Q: The target is an ABM domain-containing protein from the Asgard group, with this sequence: MDSCKKDNSFVVMLKWDTMEEAHDKIKQKCILIQNVGNLLEKYQFGKTIVSYYRTGKLLLTEVDHIESILSKLFS

The starting nanobody, numbered sequentially like the target, is: QVKLEESGGGLVQAGGSLRLSCAASERSVSRYPMAWFRQAPGAEREFVAVISSDGDNTYYADSVKGRFTISRDNAKVTVYLQMNNLKREDTAVYFCAVPRGLRGTLDPGDYAYWGQGTQVTVSS

The two are predicted to dock like this:
Amino acid sequence: MDSCKKDNSFVVMLKWDTMEEAHDKIKQKCILIQNVGNLLEKYQFGKTIVSYYRTGKLLLTEVDHIESILSKLFS
Amino acid sequence: QVKLEESGGGLVQAGGSLRLSCAASERSVSRYPMAWFRQAPGAEREFVAVISSDGDNTYYADSVKGRFTISRDNAKVTVYLQMNNLKREDTAVYFCAVPRGLRGTLDPGDYAYWGQGTQVTVSS
Repeated sequence: MDSCKKDNSFVVMLKWDTMEEAHDKIKQKCILIQNVGNLLEKYQFGKTIVSYYRTGKLLLTEVDHIESILSKLFS
Repeated sequence: QVKLEESGGGLVQAGGSLRLSCAASERSVSRYPMAWFRQAPGAEREFVAVISSDGDNTYYADSVKGRFTISRDNAKVTVYLQMNNLKREDTAVYFCAVPRGLRGTLDPGDYAYWGQGTQVTVSS
């Protein structure tokens, strides 16, 4: 047996009228672990990595339950 | 004016444990992440650990992961660092810090408020 399960990864596209609020919640709840210029911020949230792109794209990796993670981040 | 006061440092033999505390003077600090940094003589200040404002998310430097645990008590506006299995290379002045903004980071340049530090010395 030569494989592990792949990361559960999810892409979330933020609406531009909610981007500032979503960004603020991510800043408040997560730990910034990498900042790549003005393009990409990577955060750790528990075991999940939340990648925030300046375009309003979120990439979440290492996700057990996407609905649970989104609720914890944004509620 | 925010003041941070570290305590709990001292001399300990290798393999031993210490628990550091850092109390903040202002209740508003409970809304911010808090971090520990350390500085050995002649070295730059280095990241040790950081904890989110609600206490639920933590991040550790690789050199201390598995040995150190950061925690906080927001009722006391206090952050702790439990240091186990101490090594000679852990000898440093340990500082607690609060960032300028609301996000915790690994970069000392993002931190605006600092304690005066507490010395930890690990002997063989």

A: All structures and changes in binding described here are predictions, not measurements.

Q: The first design mutates the binder with Ser52→Asn, Ser53→Leu, Arg103→Tyr and Gly104→Val. What happens?

A: Both CDR2 serines only graze the target. In CDR3, Arg103 rests on the target's Lys27 and Leu32, forms a salt bridge with Glu41 and hydrogen-bonds to Tyr43, while Gly104 makes a backbone hydrogen bond with Leu32. Together the mutations are expected to reduce affinity sharply. No reliable binding mode emerges, and no single mutation can be blamed.

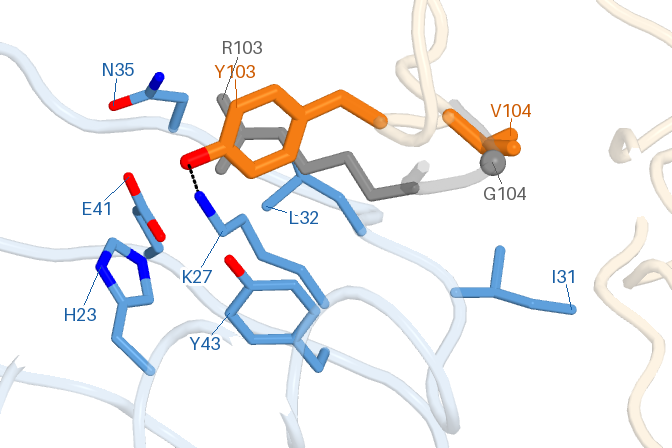
Arg103→Tyr and Gly104→Val near the target's Lys27, Leu32 and Glu41, with old side chains gray, new ones orange and target residues blue. The close-ups each come from a single predicted structure, whose polar contacts are dashed; the text follows the consensus of the predictions, so the two can differ.

Q: What about Gly104→Tyr alone?

A: This replaces the glycine paired with the target's Leu32 backbone, and it is expected to reduce affinity greatly. The binder's placement becomes uncertain. Where two backbones meet so closely, there is probably little room for a ring.

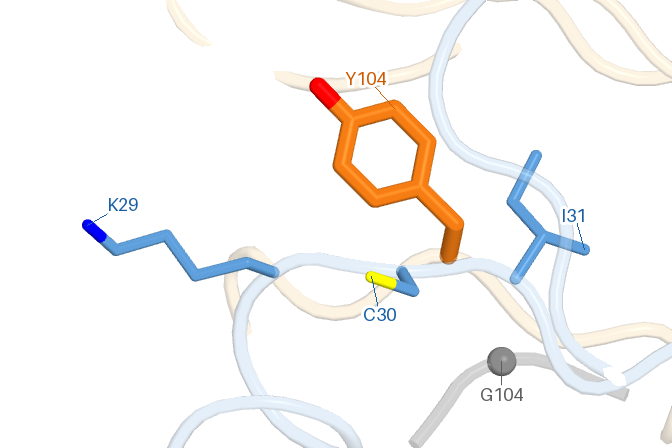
Gly104→Tyr beside the target's Lys29, Cys30 and Ile31.

Q: How does Tyr59→Met in CDR2 fare?

A: Tyr59 lies against the target's Ile31, Ile33 and Gln44. The mutation is expected to enhance affinity, and this design becomes the reference for comparison. Methionine keeps those contacts, while the binder's Asn57 gains a hydrogen bond to the backbone of Gln44 and Thr58 bonds to that residue through its own backbone. A flexible, nonpolar chain may suit the isoleucines while letting its neighbors settle closer.

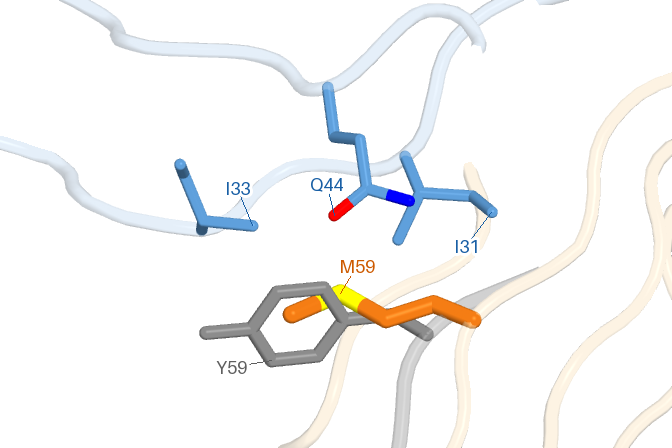
Tyr59→Met with the target's Ile31, Ile33 and Gln44.

Q: With Met59 in place, what does Arg103→Lys do?

A: The arginine touches the target's Lys27, Leu32 and Tyr43 and makes polar bonds to Glu41 and Tyr43. Lysine is expected to reduce affinity severely, leaving no dependable model of the complex. Positive charge alone seems insufficient here, perhaps because an amine cannot reproduce the bonding of arginine's broad, flat tip.

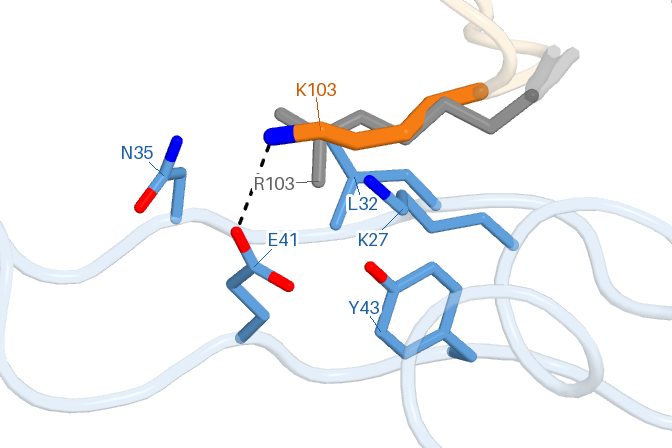
Arg103→Lys near the target's Lys27, Leu32, Glu41 and Tyr43.

Q: And Thr58→Ser with Arg103→Tyr?

A: Thr58 bonds to the target's Gln44 through its backbone, and Arg103 reaches Glu41 and Tyr43. The pair is expected to reduce affinity. Ser58 preserves the backbone bond, and the binder's Leu106 picks up the target's Ile33. Tyr103 still meets Lys27 and Leu32 but gives up arginine's polar bonds, plausibly without enough in return.

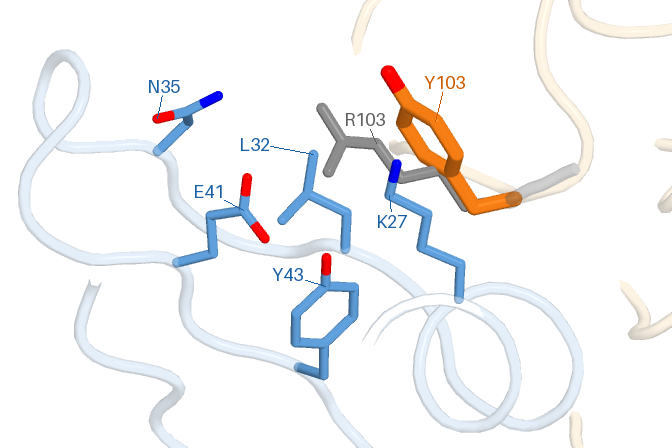
Arg103→Tyr among the target's Lys27, Leu32, Glu41 and Tyr43.

Q: What comes of Ser53→Ala, Leu102→Phe, Gly104→Ala and Thr105→Leu?

A: Ser53 skims the target's Gln28, Leu102 skims Lys27 and Gln28, and Gly104 and Thr105 both engage Leu32. This set is expected to reduce affinity. Ala53 gains a backbone bond to Gln28 and Phe102 leans on Lys27, but the backbone bond to Leu32 moves from position 104 to 105. The binder's Asn57 loses its bond to Gln44, and Arg103 leaves Lys27 and Leu32. The binder appears to shift into a poorer fit.

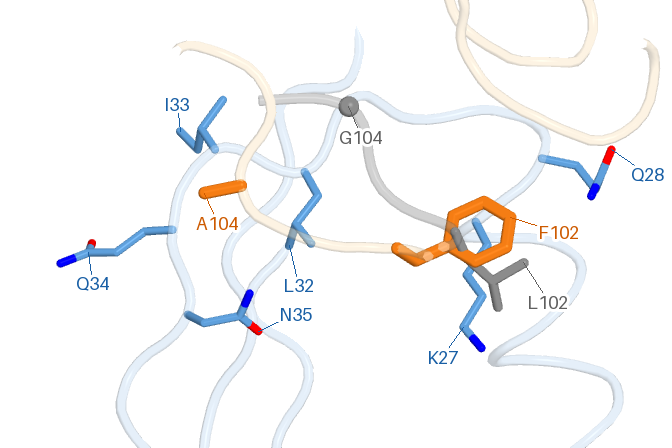
Gly104→Ala and Leu102→Phe near the target's Lys27, Gln28 and Leu32, with the old binder laid onto the new pose.

Q: Suppose the mutations are Asp54→Phe, Thr58→Asp, Gly104→Ala and Thr105→Ala?

A: Asp54 forms a salt bridge with the target's Lys29, Thr58 bonds to Gln44, and the other two hold Leu32. The combination is expected to reduce affinity substantially. The backbone bonds at 58 and 104 survive, and Ala104 touches Ile31. However, Phe54 cannot form the salt bridge and Ala105 scarcely reaches Leu32, and either loss could contribute.

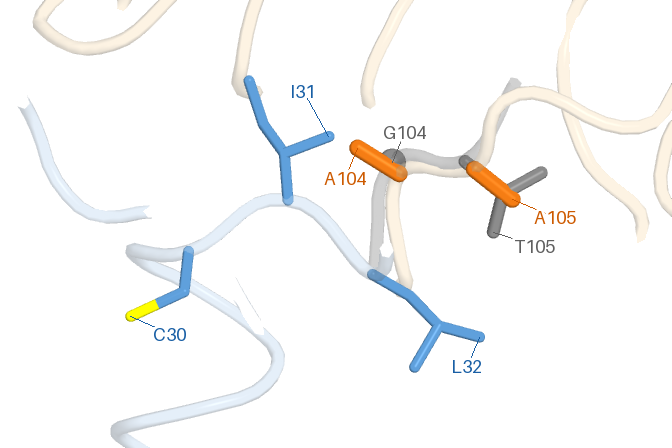
Gly104→Ala and Thr105→Ala beside the target's Cys30, Ile31 and Leu32.

Q: What does Thr105→Arg do by itself?

A: Thr105 sits against the target's Leu32. Arginine there is expected to reduce affinity by a wide margin. It hardly contacts Leu32, although the binder's Leu106 gains Ile33. A long, charged chain is probably a poor substitute for compact threonine on this nonpolar spot.

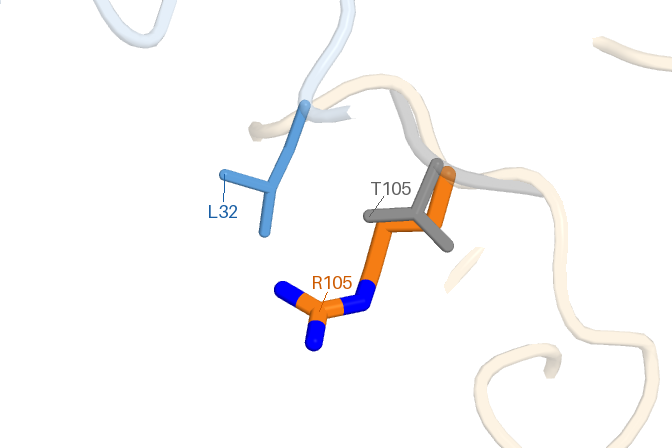
Thr105→Arg next to the target's Leu32.

Q: How about Ser52→Leu and Leu102→Ile?

A: Ser52 brushes the target's Gln28 and Lys29, and Leu102 brushes Lys27 and Gln28. These mutations are expected to reduce affinity. Both new residues make fuller contact, Leu52 with Lys29, Cys30 and Ile31, and Ile102 with Lys27 and Gln28. Yet the binder's Asp54 loses its salt bridge, and Asn57 loses Gln44 and Phe45. The added packing may displace more valuable CDR2 contacts.

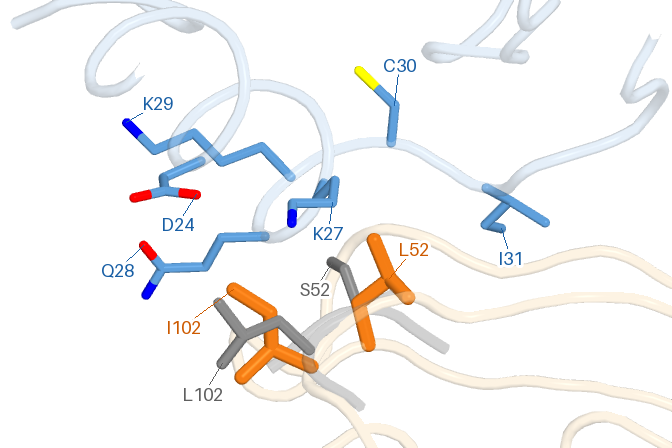
Ser52→Leu and Leu102→Ile along the target's Lys27 to Ile31.

Q: What is the effect of Asn57→Asp?

A: Asn57 hydrogen-bonds to the target's backbone at Lys29, Gln44 and Gly46 and rests on Phe45. Aspartate is expected to reduce affinity drastically, and no trustworthy pose results. Despite its similar shape, it lacks the amide's hydrogen-bond donor and would probably face backbone carbonyls with a negative charge.

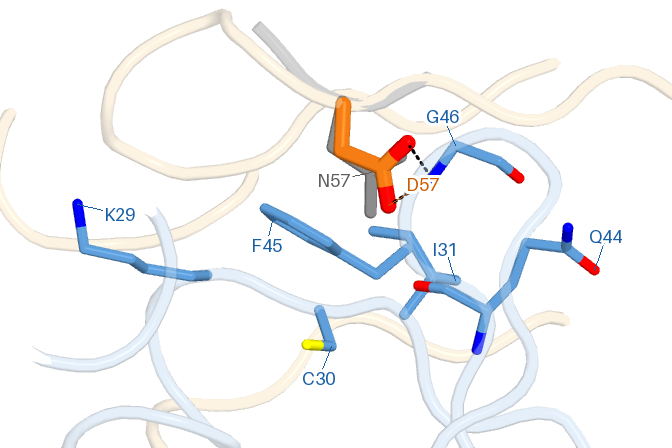
Asn57→Asp near the target's Lys29, Gln44, Phe45 and Gly46.

Q: And Asp54→Ser, Met59→Tyr, Arg103→Asn and Thr105→Arg together?

A: The old residues engage, respectively, the target's Lys29, the patch around Ile31, the Glu41 region and Leu32. Replacing them is expected to reduce affinity heavily, with no convincing arrangement of the complex. Tyr59 and Arg105 are each predicted to be less favorable individually, so the other two cannot be judged.

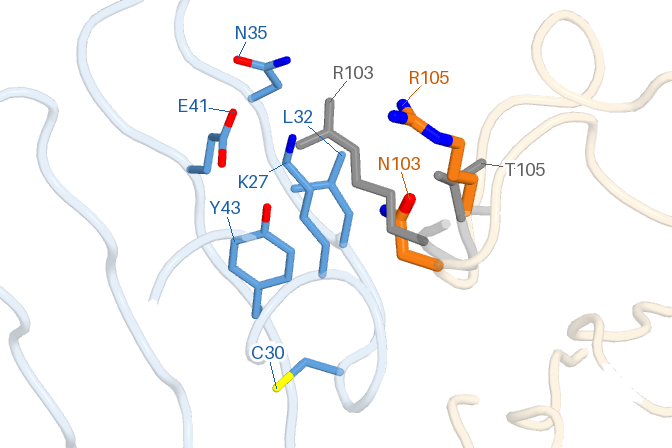
Arg103→Asn and Thr105→Arg near the target's Lys27, Leu32 and Glu41.

Q: What about Arg31→Leu with Thr58→Ile?

A: The binder's Arg31, in CDR1, has no lasting target contact, while Thr58 bonds to the target's Gln44. The pair is expected to reduce affinity considerably. Neither new residue holds the target, and Asp54 loses its salt bridge to Lys29. Serine and aspartate keep the backbone bond at 58, so nonpolar isoleucine may disturb the loop, though Leu31 could share responsibility.

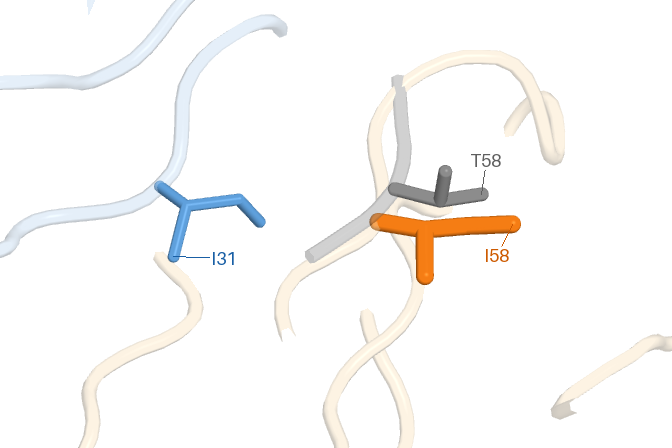
Thr58→Ile with the target's Ile31.

Q: How do Ser52→Asn and Ser53→Phe fare?

A: Both serines lightly touch the target's Gln28, and Ser52 also reaches Lys29. The design is expected to enhance affinity and becomes the reference. Asn52 lies against Lys29 and hydrogen-bonds to its backbone, Phe53 covers Gln28 and Lys29, and the binder's Asp56 gains a salt bridge to Lys29. Surrounding the lysine more fully is the likely benefit. Asn52 also appears in the first design, so its companions seem to matter.

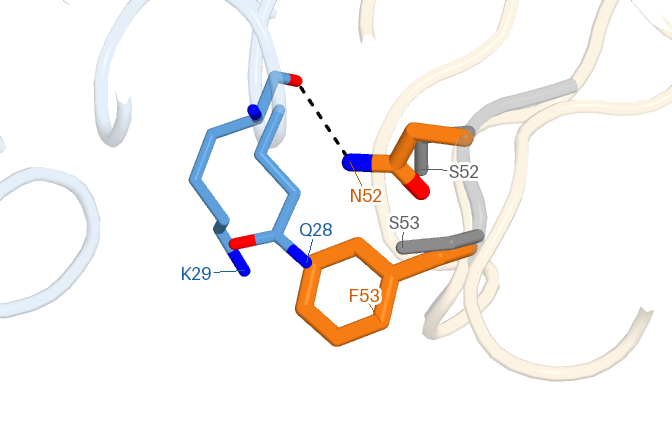
Ser52→Asn and Ser53→Phe beside the target's Gln28 and Lys29.

Q: From there, what do Val50→Asn and Met59→Ile do?

A: Both old residues contact the target's Ile31, and Met59 also meets Ile33 and Gln44. The mutations are expected to reduce affinity markedly. Asn50 still touches Ile31, but puts a polar amide against a hydrocarbon. Ile59 misses Ile33, which the binder's Leu106 picks up, and Thr58 loses its bond to Gln44. Both the polarity and the shorter, branched chain may hurt.

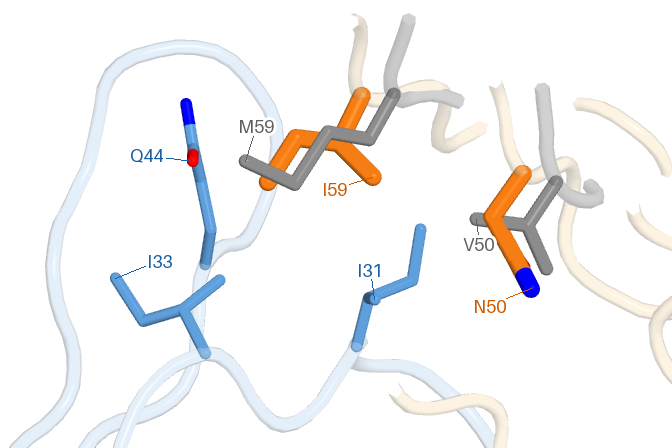
Met59→Ile and Val50→Asn with the target's Ile31, Ile33 and Gln44.

Q: What happens with Pro33→Ala, Arg103→Ser, Asp110→Ser and Ala112→Asp?

A: Of these binder residues, only Arg103 steadily contacts the target, at Lys27, Leu32, Glu41 and Tyr43. The set is expected to enhance affinity, making it the new reference. Ser103 nestles against Lys27 and hydrogen-bonds to its backbone. The binder's Leu102 closes on Lys27, and Arg31 gains a backbone bond to Gln28. The Glu41 salt bridge thus seems dispensable here. A small residue may let CDR3 approach the helix, though the other three mutations, still away from the target, could reshape the loops.

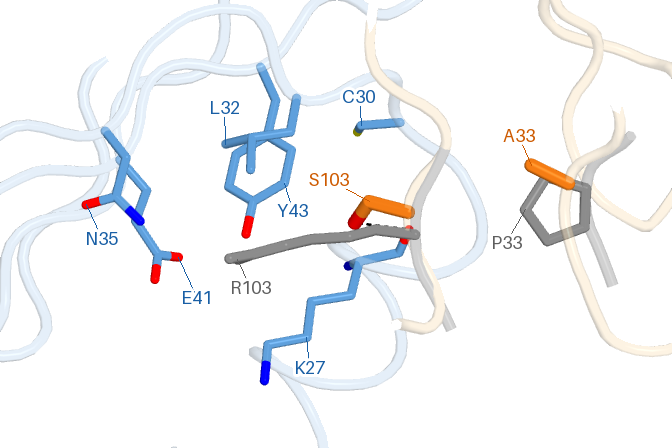
Arg103→Ser and Pro33→Ala with the target's Lys27, Leu32, Glu41 and Tyr43.

Q: And Asp56→Arg?

A: Asp56 pairs with the target's Lys29 and touches Phe45. Reversing its charge is expected to reduce affinity. Arg56 finds no stable contact, and the binder's Asp54 also loses its salt bridge, suggesting that the new positive charge repels the lysine.

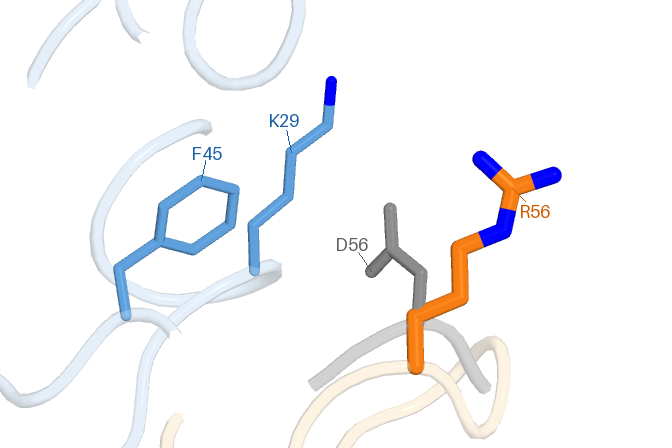
Asp56→Arg near the target's Lys29 and Phe45.

Q: Which design is best overall?

A: It carries Pro33→Ala, Ser52→Asn, Ser53→Phe, Tyr59→Met, Arg103→Ser, Asp110→Ser and Ala112→Asp. Its interface is confidently modelled, and it is expected to enhance affinity greatly over the start. Its sequence is: QVKLEESGGGLVQAGGSLRLSCAASERSVSRYAMAWFRQAPGAEREFVAVINFDGDNTMYADSVKGRFTISRDNAKVTVYLQMNNLKREDTAVYFCAVPRGLSGTLDPGSYDYWGQGTQVTVSS

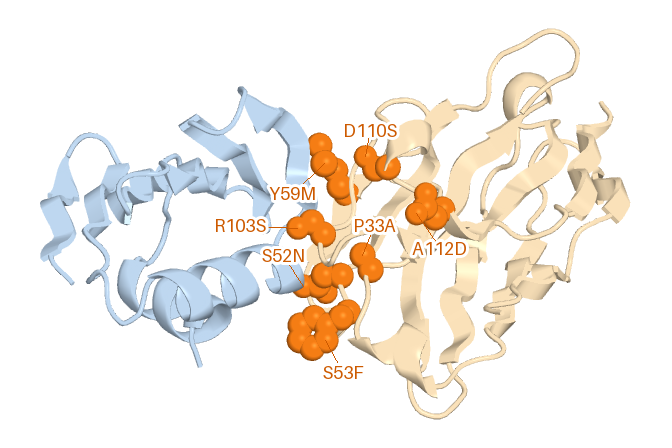
The whole final complex, with the target pale blue, the binder pale orange and side chains that differ from the start as orange spheres.

Q: What does this target want from a binder?

A: The predictions favor a CDR2 that surrounds the target's Lys29, with acids at binder positions 54 and 56, an amide at 52 and an aromatic ring at 53. Asn57 supplies an amide for the target's backbone, supported by Thr58. The target's Ile31 and Ile33 suit nonpolar Val50 and flexible Met59. In CDR3, the predictions favor Gly104 and compact Thr105 against the target's Leu32, with Leu102 and, alongside its accompanying mutations, small Ser103 against Lys27.

They disfavor bulk at 104, arginine at 56 or 105, aspartate at 57, lysine in place of Arg103, and extra packing that costs CDR2 its polar bonds.